# Reading a nanobody interface on Deoxyribonuclease-2-beta, one change at a time

Our target is Deoxyribonuclease-2-beta from an amniote, possibly shown here as a single domain, and our binder is a nanobody. Both chains are numbered sequentially as shown.

Target sequence: MPQLCARSRSSEIPSRHFTTLQSAQGQNFLHFAKSDFFLDDIFAAWMAQRLKTHLLTETWQRKRQELPSNCSLPYHVYNIKAIKISRQSYFSSYQDHAKWCISQKGTKNHWTCIGDLNRSPYQAFRSGGFICTQNRHIYHAFQGLVLYYENCSSGW

Starting nanobody, our first running best: QVQLQESGGGLEQPGGSLRLSCATSGVSITELDIGWYRQAPGKQRELVATFLAGIIELYADFVEGRFTISRDNAKNTVYLQMNGLRPEDTAVYYCHAELFDASGTFPKEYWGQGTQVTVSS

Predicted starting complex, target first:
């Protein structure tokens, strides 16, 4: 077992780790991993900015325990609020425990990321991460689930 | 230490072509996220195209397939082939690089001095 009981300086334990992964067929994937020393929103502060694209995020959000959509940085993060399973079957993100994001529709980069962190204040302190692909078939499958998302909206 | 030098800008007609070069020294371009930004007068600097993680090509939506990023690792140089030029492509084009630490997280940023591209109306 690793010896993690000793106090370590934060500079000796990386708060984030980014790497490339390759499938047996040579497809490239990106891996974003954070520790609990990274005390920020992995989507807004890191993934959207590194991928250079706006993201739509679908994570389990409890009422009053959610991070709002964030447009304070060059690449925005929007909360998906509802998904459509079929023409007659919808459910809100408050009932969905999935954790994924896609690049905004209309970009040609077609990012899909799947991971293990909710976009919430509580989970900003948790270790976890996301694996991302530019596979167009995967992107379109997830894009087809989006019913609507929370825009940042200018204050009128 | 890391130095970026752009060249290849100039005056072109609409529909014309230019090829920009970014000669890089101080580090191998294979260790960088490296590419191109542009800034038109009175506007904010915006991404044009870049290599992410040394291998993945990203393009801004306005590029619409007209520009192609490429590189020559032996010459430590990144290129932007610009075809189908339009008057709205008029800007200073900057080479931009990010060198990430071993964890791949926080970059050091480097900018070239810029090269002017002008597309006459």
């Amino acid at each position: 077992m690793p010896q993690l009981c000793a106090r370590s300086r934060s500079s000796e334990i990386p708060s984030r780790h980014f790497t490339t992964l390759q499938s047996a067929q040579g497809q490239n994937f990106l891996h974003f991993a954070k520790s609990d020393f990274f005390l920020d929103d992995i989507f807004a502060a890191w993934m959207a900015q590194r991928l250079k694209t706006h993201l739509l995020t679908e994570t389990w959000q409890r009422k009053r325990q959610e991070l709002p959509s964030n447009c304070s940085l060059p690449y925005h993060v929007y909360n998906i609020k509802a998904i459509k399973i079929s023409r007659q079957s919808y459910f809100s993100s408050y009932q969905d425990h999935a954790k994924w994001c896609i690049s905004q529709k209309g970009t040609k980069n077609h990012w899909t990321c799947i991971g293990d962190l909710n976009r919430s204040p509580y989970q900003a302190f948790r270790s976890g991460g996301f694996i991302c692909t530019q596979n167009r078939h995967i992107y379109h499958a997830f894009q087809g689930l989006v019913l609507y998302y929370e825009n940042c909206s200018s204050g009128w | 230490q890391v130095q970026l030098q752009e060249s290849g800008g100039g005056l072109e007609q609409p529909g014309g072509s230019l090829r920009l070069s970014c000669a890089t020294s101080g580090v191998s371009i294979t260790e960088l996220d490296i590419g191109w930004y542009r800034q038109a007068p009175g506007k904010q600097r915006e991404l044009v195209a870049t290599f992410l993680a040394g291998i993945i090509e990203l393009y801004a939506d306005f590029v619409e397939g007209r520009f192609t990023i490429s590189r020559d690792n032996a010459k430590n140089t990144v290129y932007l082939q610009m075809n189908g030029l339009r008057p709205e492509d008029t800007a200073v084009y900057y080479c931009h690089a990010e060198l990430f630490d071993a964890s791949g997280t926080f970059p050091k940023e480097y900018w070239g001095q810029g090269t002017q591209v002008t597309v006459s109306s």

Everything here is computed, not measured: the structures are modelled, and the binding outcomes are predictions drawn from a model's own confidence in the interface.

## 1. D33N and F100E

We begin with two changes together, D33N in CDR1 and F100E in CDR3. Carrying them, the binder is predicted to be severely impaired in binding relative to the running best, which stays as it was.

In the running best, binder D33 forms a salt bridge with target R50, a helix residue, and binder F100 packs against that same arginine. In the variant, the model places neither new side chain reliably. Asparagine has no charge to offer R50, which probably matters, but the pair cannot tell us how much each change contributes.

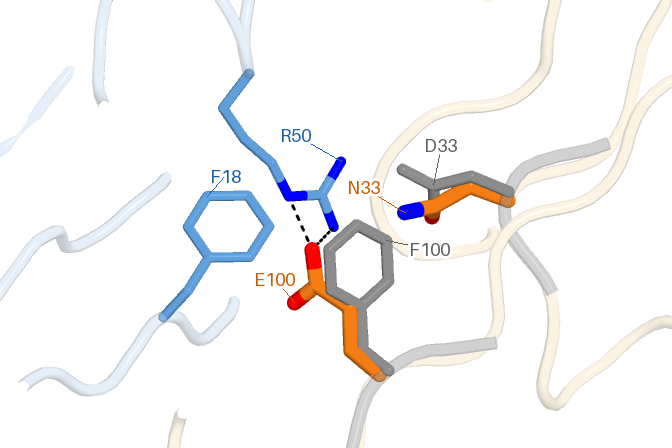
Close-up of D33N and F100E, with the old side chains in gray, the new ones in orange and target residues F18 and R50 in blue. The close-ups each come from a single predicted structure, whose polar contacts are dashed; the text goes by what most predictions agree on, which may be fewer bonds.

## 2. S103Y and G104I

Next come two neighbors in CDR3, S103Y and G104I. The variant's affinity for the target is estimated to be close to that of the running best, and neither change is kept.

S103 starts with only light contact to target P14 and R16, while G104 has no lasting contact. Afterward, Y103 lies against a stretch of target loop, S11 to P14, and the backbone of I104 hydrogen-bonds to R16. That is more contact with no predicted gain, perhaps because the added surface lies at the edge of the site.

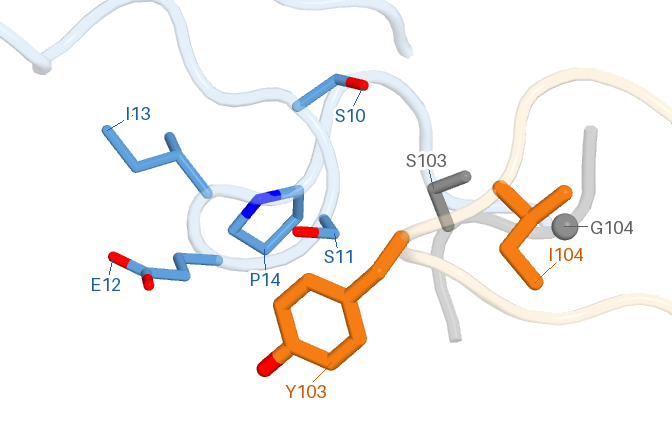
Close-up of S103Y and G104I, with the old binder laid onto the new pose and target residues S10, S11, E12, I13 and P14 drawn.

## 3. L58Y

Now a single change in CDR2, L58Y. The variant is predicted to behave as a compromised binder, so the running best stands.

L58 packs against target N109 and W111, both in a loop. Y58 keeps N109, adds K52 and hydrogen-bonds through its side chain to the K52 backbone, but its packing on W111 is gone. Nearby, binder D61 loses its hydrogen bond to the backbone of K108. A likely reading is that the larger, more polar tyrosine fits less well beside W111 than a compact greasy side chain.

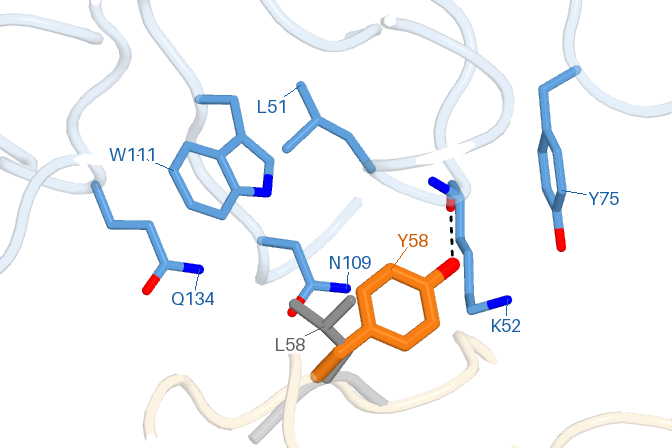
Close-up of L58Y, with target residues L51, K52, Y75, N109, W111 and Q134 drawn.

## 4. L52F

Staying in CDR2, we take L52F. When it is introduced into the running best, predicted binding to the target declines sharply, and the change is dropped.

L52 packs on target L51, one greasy side chain against another on the helix. F52 is greasy too, yet the model cannot settle where it goes. Since hydrophobicity is preserved, the likelier problem is size: phenylalanine's ring is bulkier than leucine's branch.

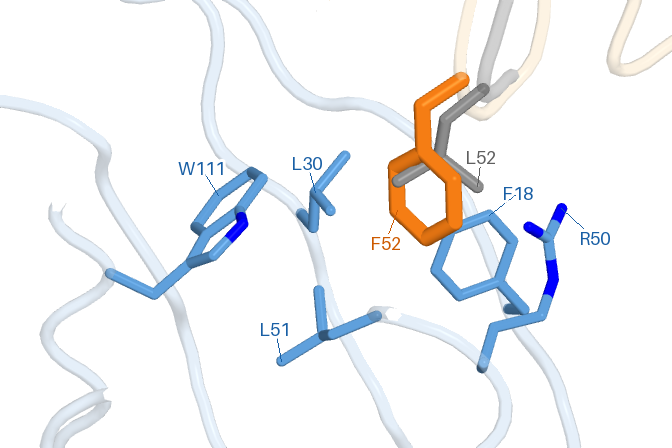
Close-up of L52F, with target residues F18, L30, R50, L51 and W111 drawn.

## 5. D33V and S103W

Here D33 changes again, this time to valine, together with S103W in CDR3. Of the two, the running best and this variant, the predicted better binder is the running best, by a wide margin.

The D33 salt bridge with target R50 cannot survive, because valine carries no charge. S103 had only grazed P14 and R16, and W103 has no dependable position in the model. The lost charge pair is a plausible cause, but this variant alone cannot separate it from the tryptophan.

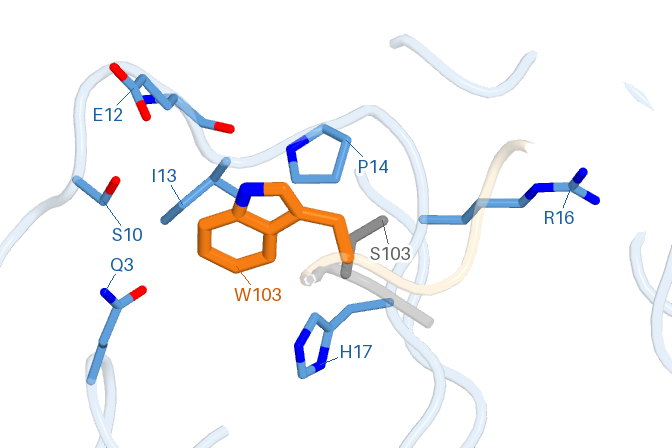
Close-up of S103W, with target residues Q3, S10, E12, I13, P14, R16 and H17 drawn.

## 6. F100L

F100 in CDR3 now changes alone, to leucine. Predicted binding to the target after F100L: reduced, tentatively. The running best carries on unchanged.

F100 packs against target R50, while L100 only grazes it. Leucine keeps the greasy character but loses the flat aromatic ring, which probably offers the arginine a better surface. With no second change to confuse matters, this drop belongs to position 100.

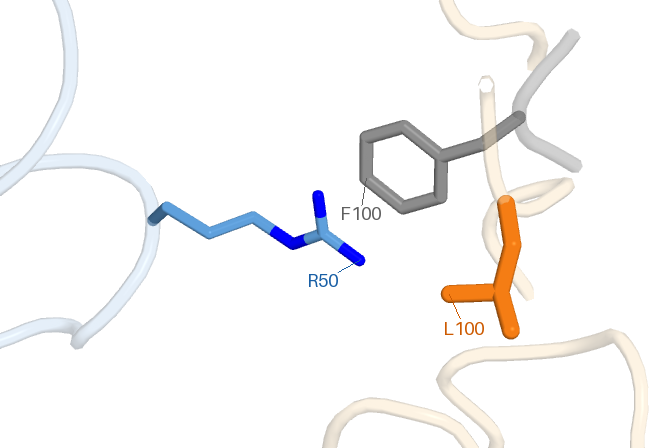
Close-up of F100L, with target residue R50 drawn.

## 7. I56L and Y59P

Back in CDR2, I56L arrives with Y59P. Carrying both, the binder is predicted to be impaired in binding relative to the running best, which we keep.

I56 sits against target N28, L30 and W111, and Y59 has a light contact with N109. Neither replacement is placed with confidence. Isoleucine and leucine are similar in size and greasiness, so proline's rigidity may be the larger disturbance, though the pair leaves that open.

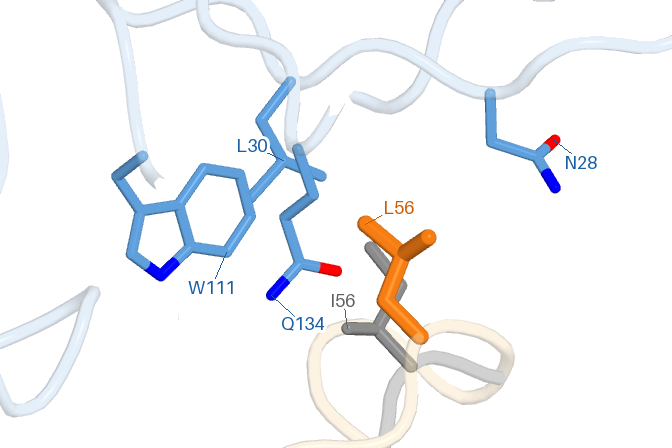
Close-up of I56L, with target residues N28, L30, W111 and Q134 drawn.

## 8. I55Y and E57M

Two more CDR2 changes follow, I55Y and E57M. The variant's affinity for the target is estimated to be lower than that of the running best, so neither goes forward.

I55 packs on target N28, and Y55 keeps that contact while adding T20. E57 touches N109 lightly, and M57 touches N109 and Q134 just as lightly. Binder T105 even gains a side-chain hydrogen bond to the R16 backbone. On contacts alone this looks no poorer, so they do not explain the predicted drop.

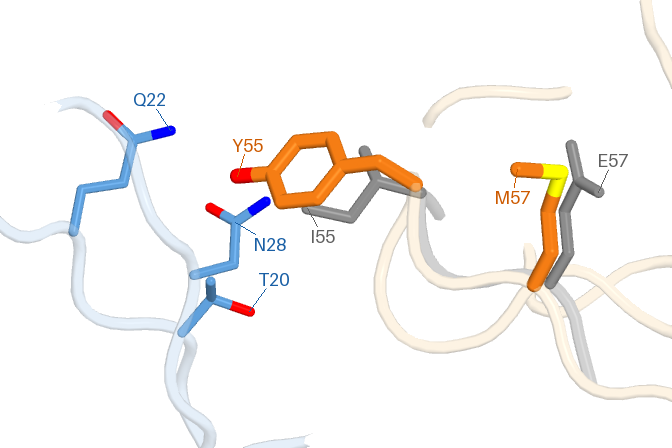
Close-up of I55Y and E57M, with target residues T20, Q22 and N28 drawn.

## 9. F106E

In CDR3, F106E swaps an aromatic side chain for an acidic one. The variant is predicted to behave as an improved binder, and it becomes the new running best.

F106 merely brushes target R16, on a strand. E106 forms a salt bridge with it. The likely reason is simple charge complementarity: glutamate offers the arginine an opposite charge, which phenylalanine cannot.

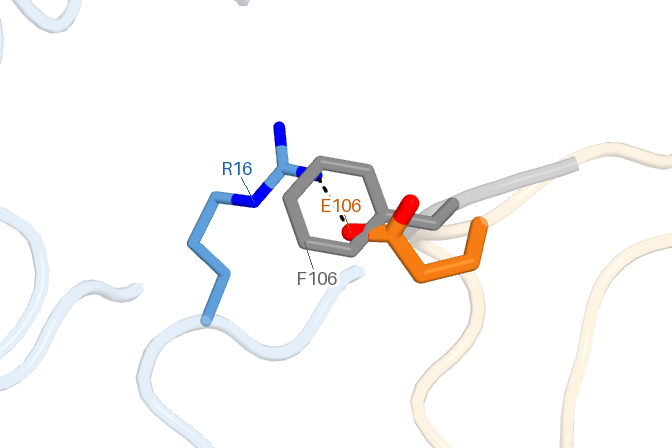
Close-up of F106E, with target residue R16 drawn.

## 10. Y59T and S103D

Building on E106, we now try Y59T in CDR2 with S103D in CDR3. When the two are introduced into the running best, predicted binding to the target falls steeply, and both are left behind.

In this running best, the backbone of Y59 hydrogen-bonds to target N109, and T59 retains that bond. S103 packs on P14 and shares a backbone-to-backbone hydrogen bond with F18. D103 loses both, and only skims P14, S15 and R16. Packing by binder L52 on L30 and W111, and by T105 on W46, disappears too. The lost contacts fit the decline, but they do not say which change is responsible.

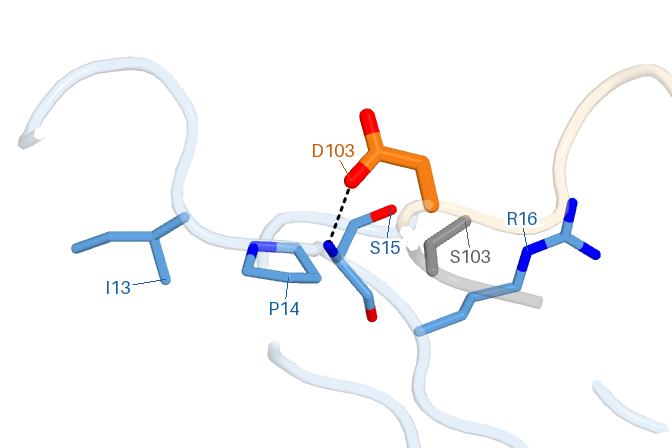
Close-up of S103D, with the old binder laid onto the new pose and target residues I13, P14, S15 and R16 drawn.

## 11. I56M and L58V

Two CDR2 positions return with new side chains, I56M and L58V. Of the two, the running best and this variant, the predicted better binder is the variant, and both changes are carried forward.

M56 keeps I56's packing on target N28, L30 and W111 and extends it to Q134. V58 holds W111 but gives up N109. The backbone of E57 now hydrogen-bonds to Q134, while L52 loses its packing on L30 and W111, and D61 its bond to the K108 backbone. Methionine's long, flexible side chain probably helps it reach further, though the gain belongs to the pair.

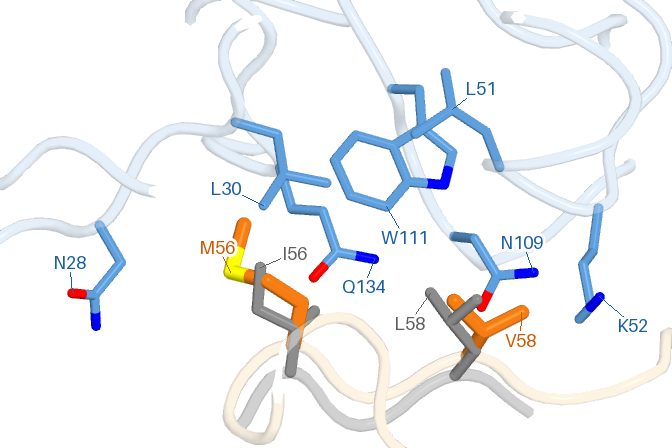
Close-up of I56M and L58V, with target residues N28, L30, L51, K52, N109, W111 and Q134 drawn.

## 12. L52G and E57H

Position 52 comes up again, as L52G alongside E57H. Predicted binding to the target after these changes: much reduced, tentatively. The running best stays.

L52 packs on target L51, while G52 makes no lasting contact. H57 keeps the backbone hydrogen bond to Q134, and I55 loses its packing on T20. Glycine has no side chain with which to cover L51, a likely contributor, although E57H came along with it.

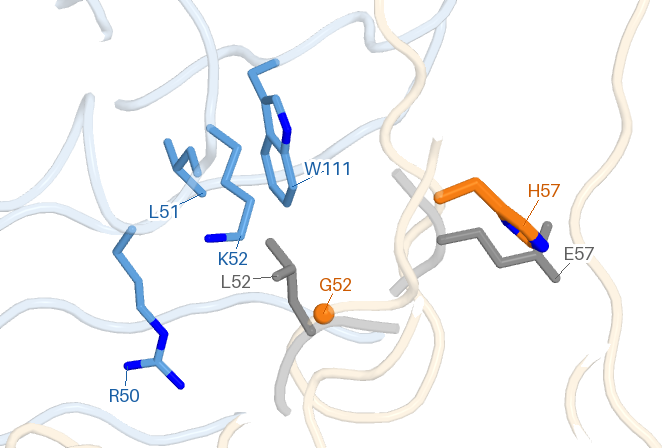
Close-up of L52G and E57H, with target residues R50, L51, K52 and W111 drawn.

## 13. S103W

This time S103W is tested alone. Carrying it, the binder is predicted to be unchanged in binding relative to the running best, and serine is retained.

W103 keeps the packing on target P14 and the backbone-to-backbone bond with F18, and adds H17. Meanwhile, binder T105 loses its packing on W46. The gain and the loss may roughly cancel.

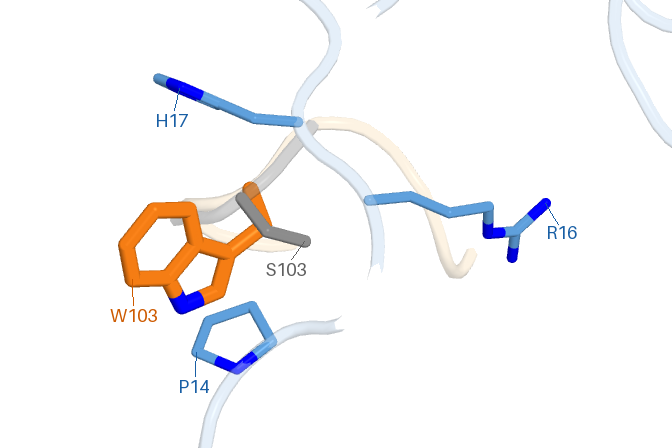
Close-up of S103W, with target residues P14, R16 and H17 drawn.

## 14. D33P

D33 in CDR1 now changes on its own, to proline. The variant's affinity for the target is estimated to be far lower than that of the running best, so aspartate stays.

The salt bridge with target R50 becomes a glancing touch by P33. Binder Y37 gains a hydrogen bond to K52, but I55 loses T20, and S103 loses both P14 and its backbone bond with F18. Proline is uncharged and cannot replace the ion pair, which is probably central to the drop.

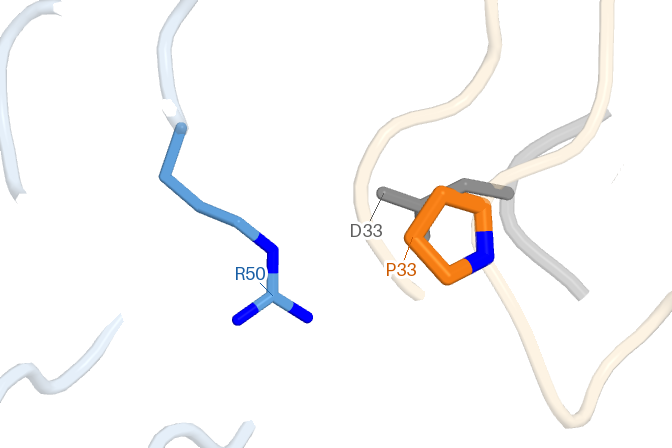
Close-up of D33P, with target residue R50 drawn.

## 15. D33F and E57D

Last, D33F is paired with E57D in CDR2. The variant is predicted to behave as a badly compromised binder, and the running best is unchanged.

D33's salt bridge with target R50 is gone, as is the E57 backbone bond to Q134, and neither new residue is confidently placed. Phenylalanine brings bulk but no charge, which probably suits this spot poorly. E57D's share remains unknown.

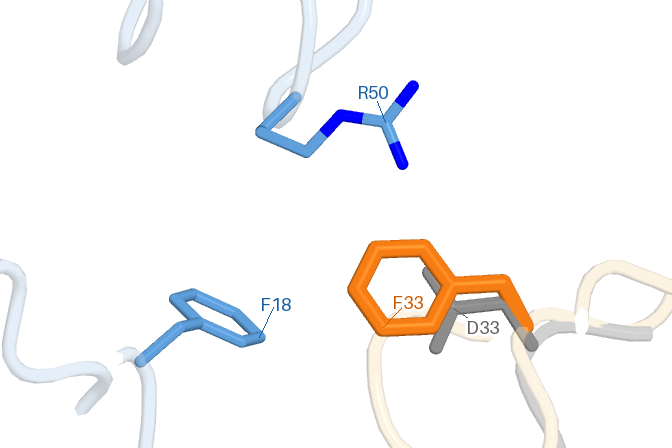
Close-up of D33F, with target residues F18 and R50 drawn.

## The final design

The overall best is the starting nanobody carrying F106E, I56M and L58V. It is predicted to bind far better than the start, with moderate confidence in its modelled interface.

Final nanobody: QVQLQESGGGLEQPGGSLRLSCATSGVSITELDIGWYRQAPGKQRELVATFLAGIMEVYADFVEGRFTISRDNAKNTVYLQMNGLRPEDTAVYYCHAELFDASGTEPKEYWGQGTQVTVSS

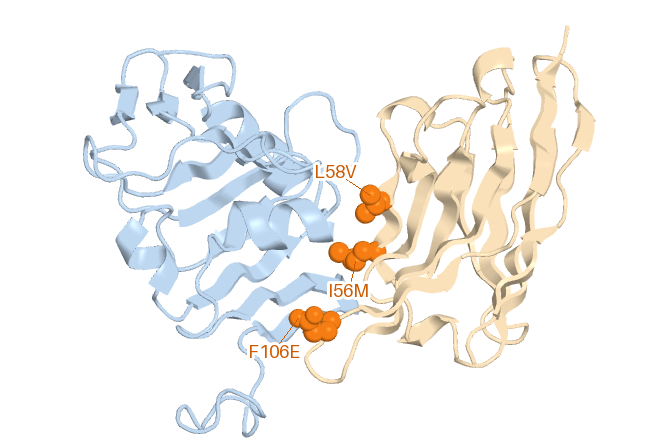
The whole final complex, with the target in pale blue, the binder in pale orange and the side chains that differ from the start as orange spheres.

## What this target wants from a binder

The predictions favor acids opposite the target's arginines. Position 33 should stay aspartate, facing R50: asparagine, valine, proline and phenylalanine all accompany large predicted losses, and proline does so alone. At 106, glutamate paired with R16 is favored over phenylalanine.

Position 100 favors an aromatic ring against R50, since leucine alone is predicted to be weaker. Position 52 favors leucine on L51: phenylalanine appears too large, and glycine, tested only in a pair, leaves the contact empty.

Around N28, L30 and W111, the predictions favor methionine at 56 with a compact, greasy valine at 58. That advice applies to the pair, while tyrosine at 58 is best avoided. Position 103 tolerates tryptophan without gaining from it, and aspartate there is suspect, though it was never tested alone. At 55, 57 and 59, the changes came only in combinations, so the safest course is to keep the original residues.

The broader lesson is that added contact does not ensure a better prediction. Matching charge, greasiness and size to the target residue opposite is the sounder guide.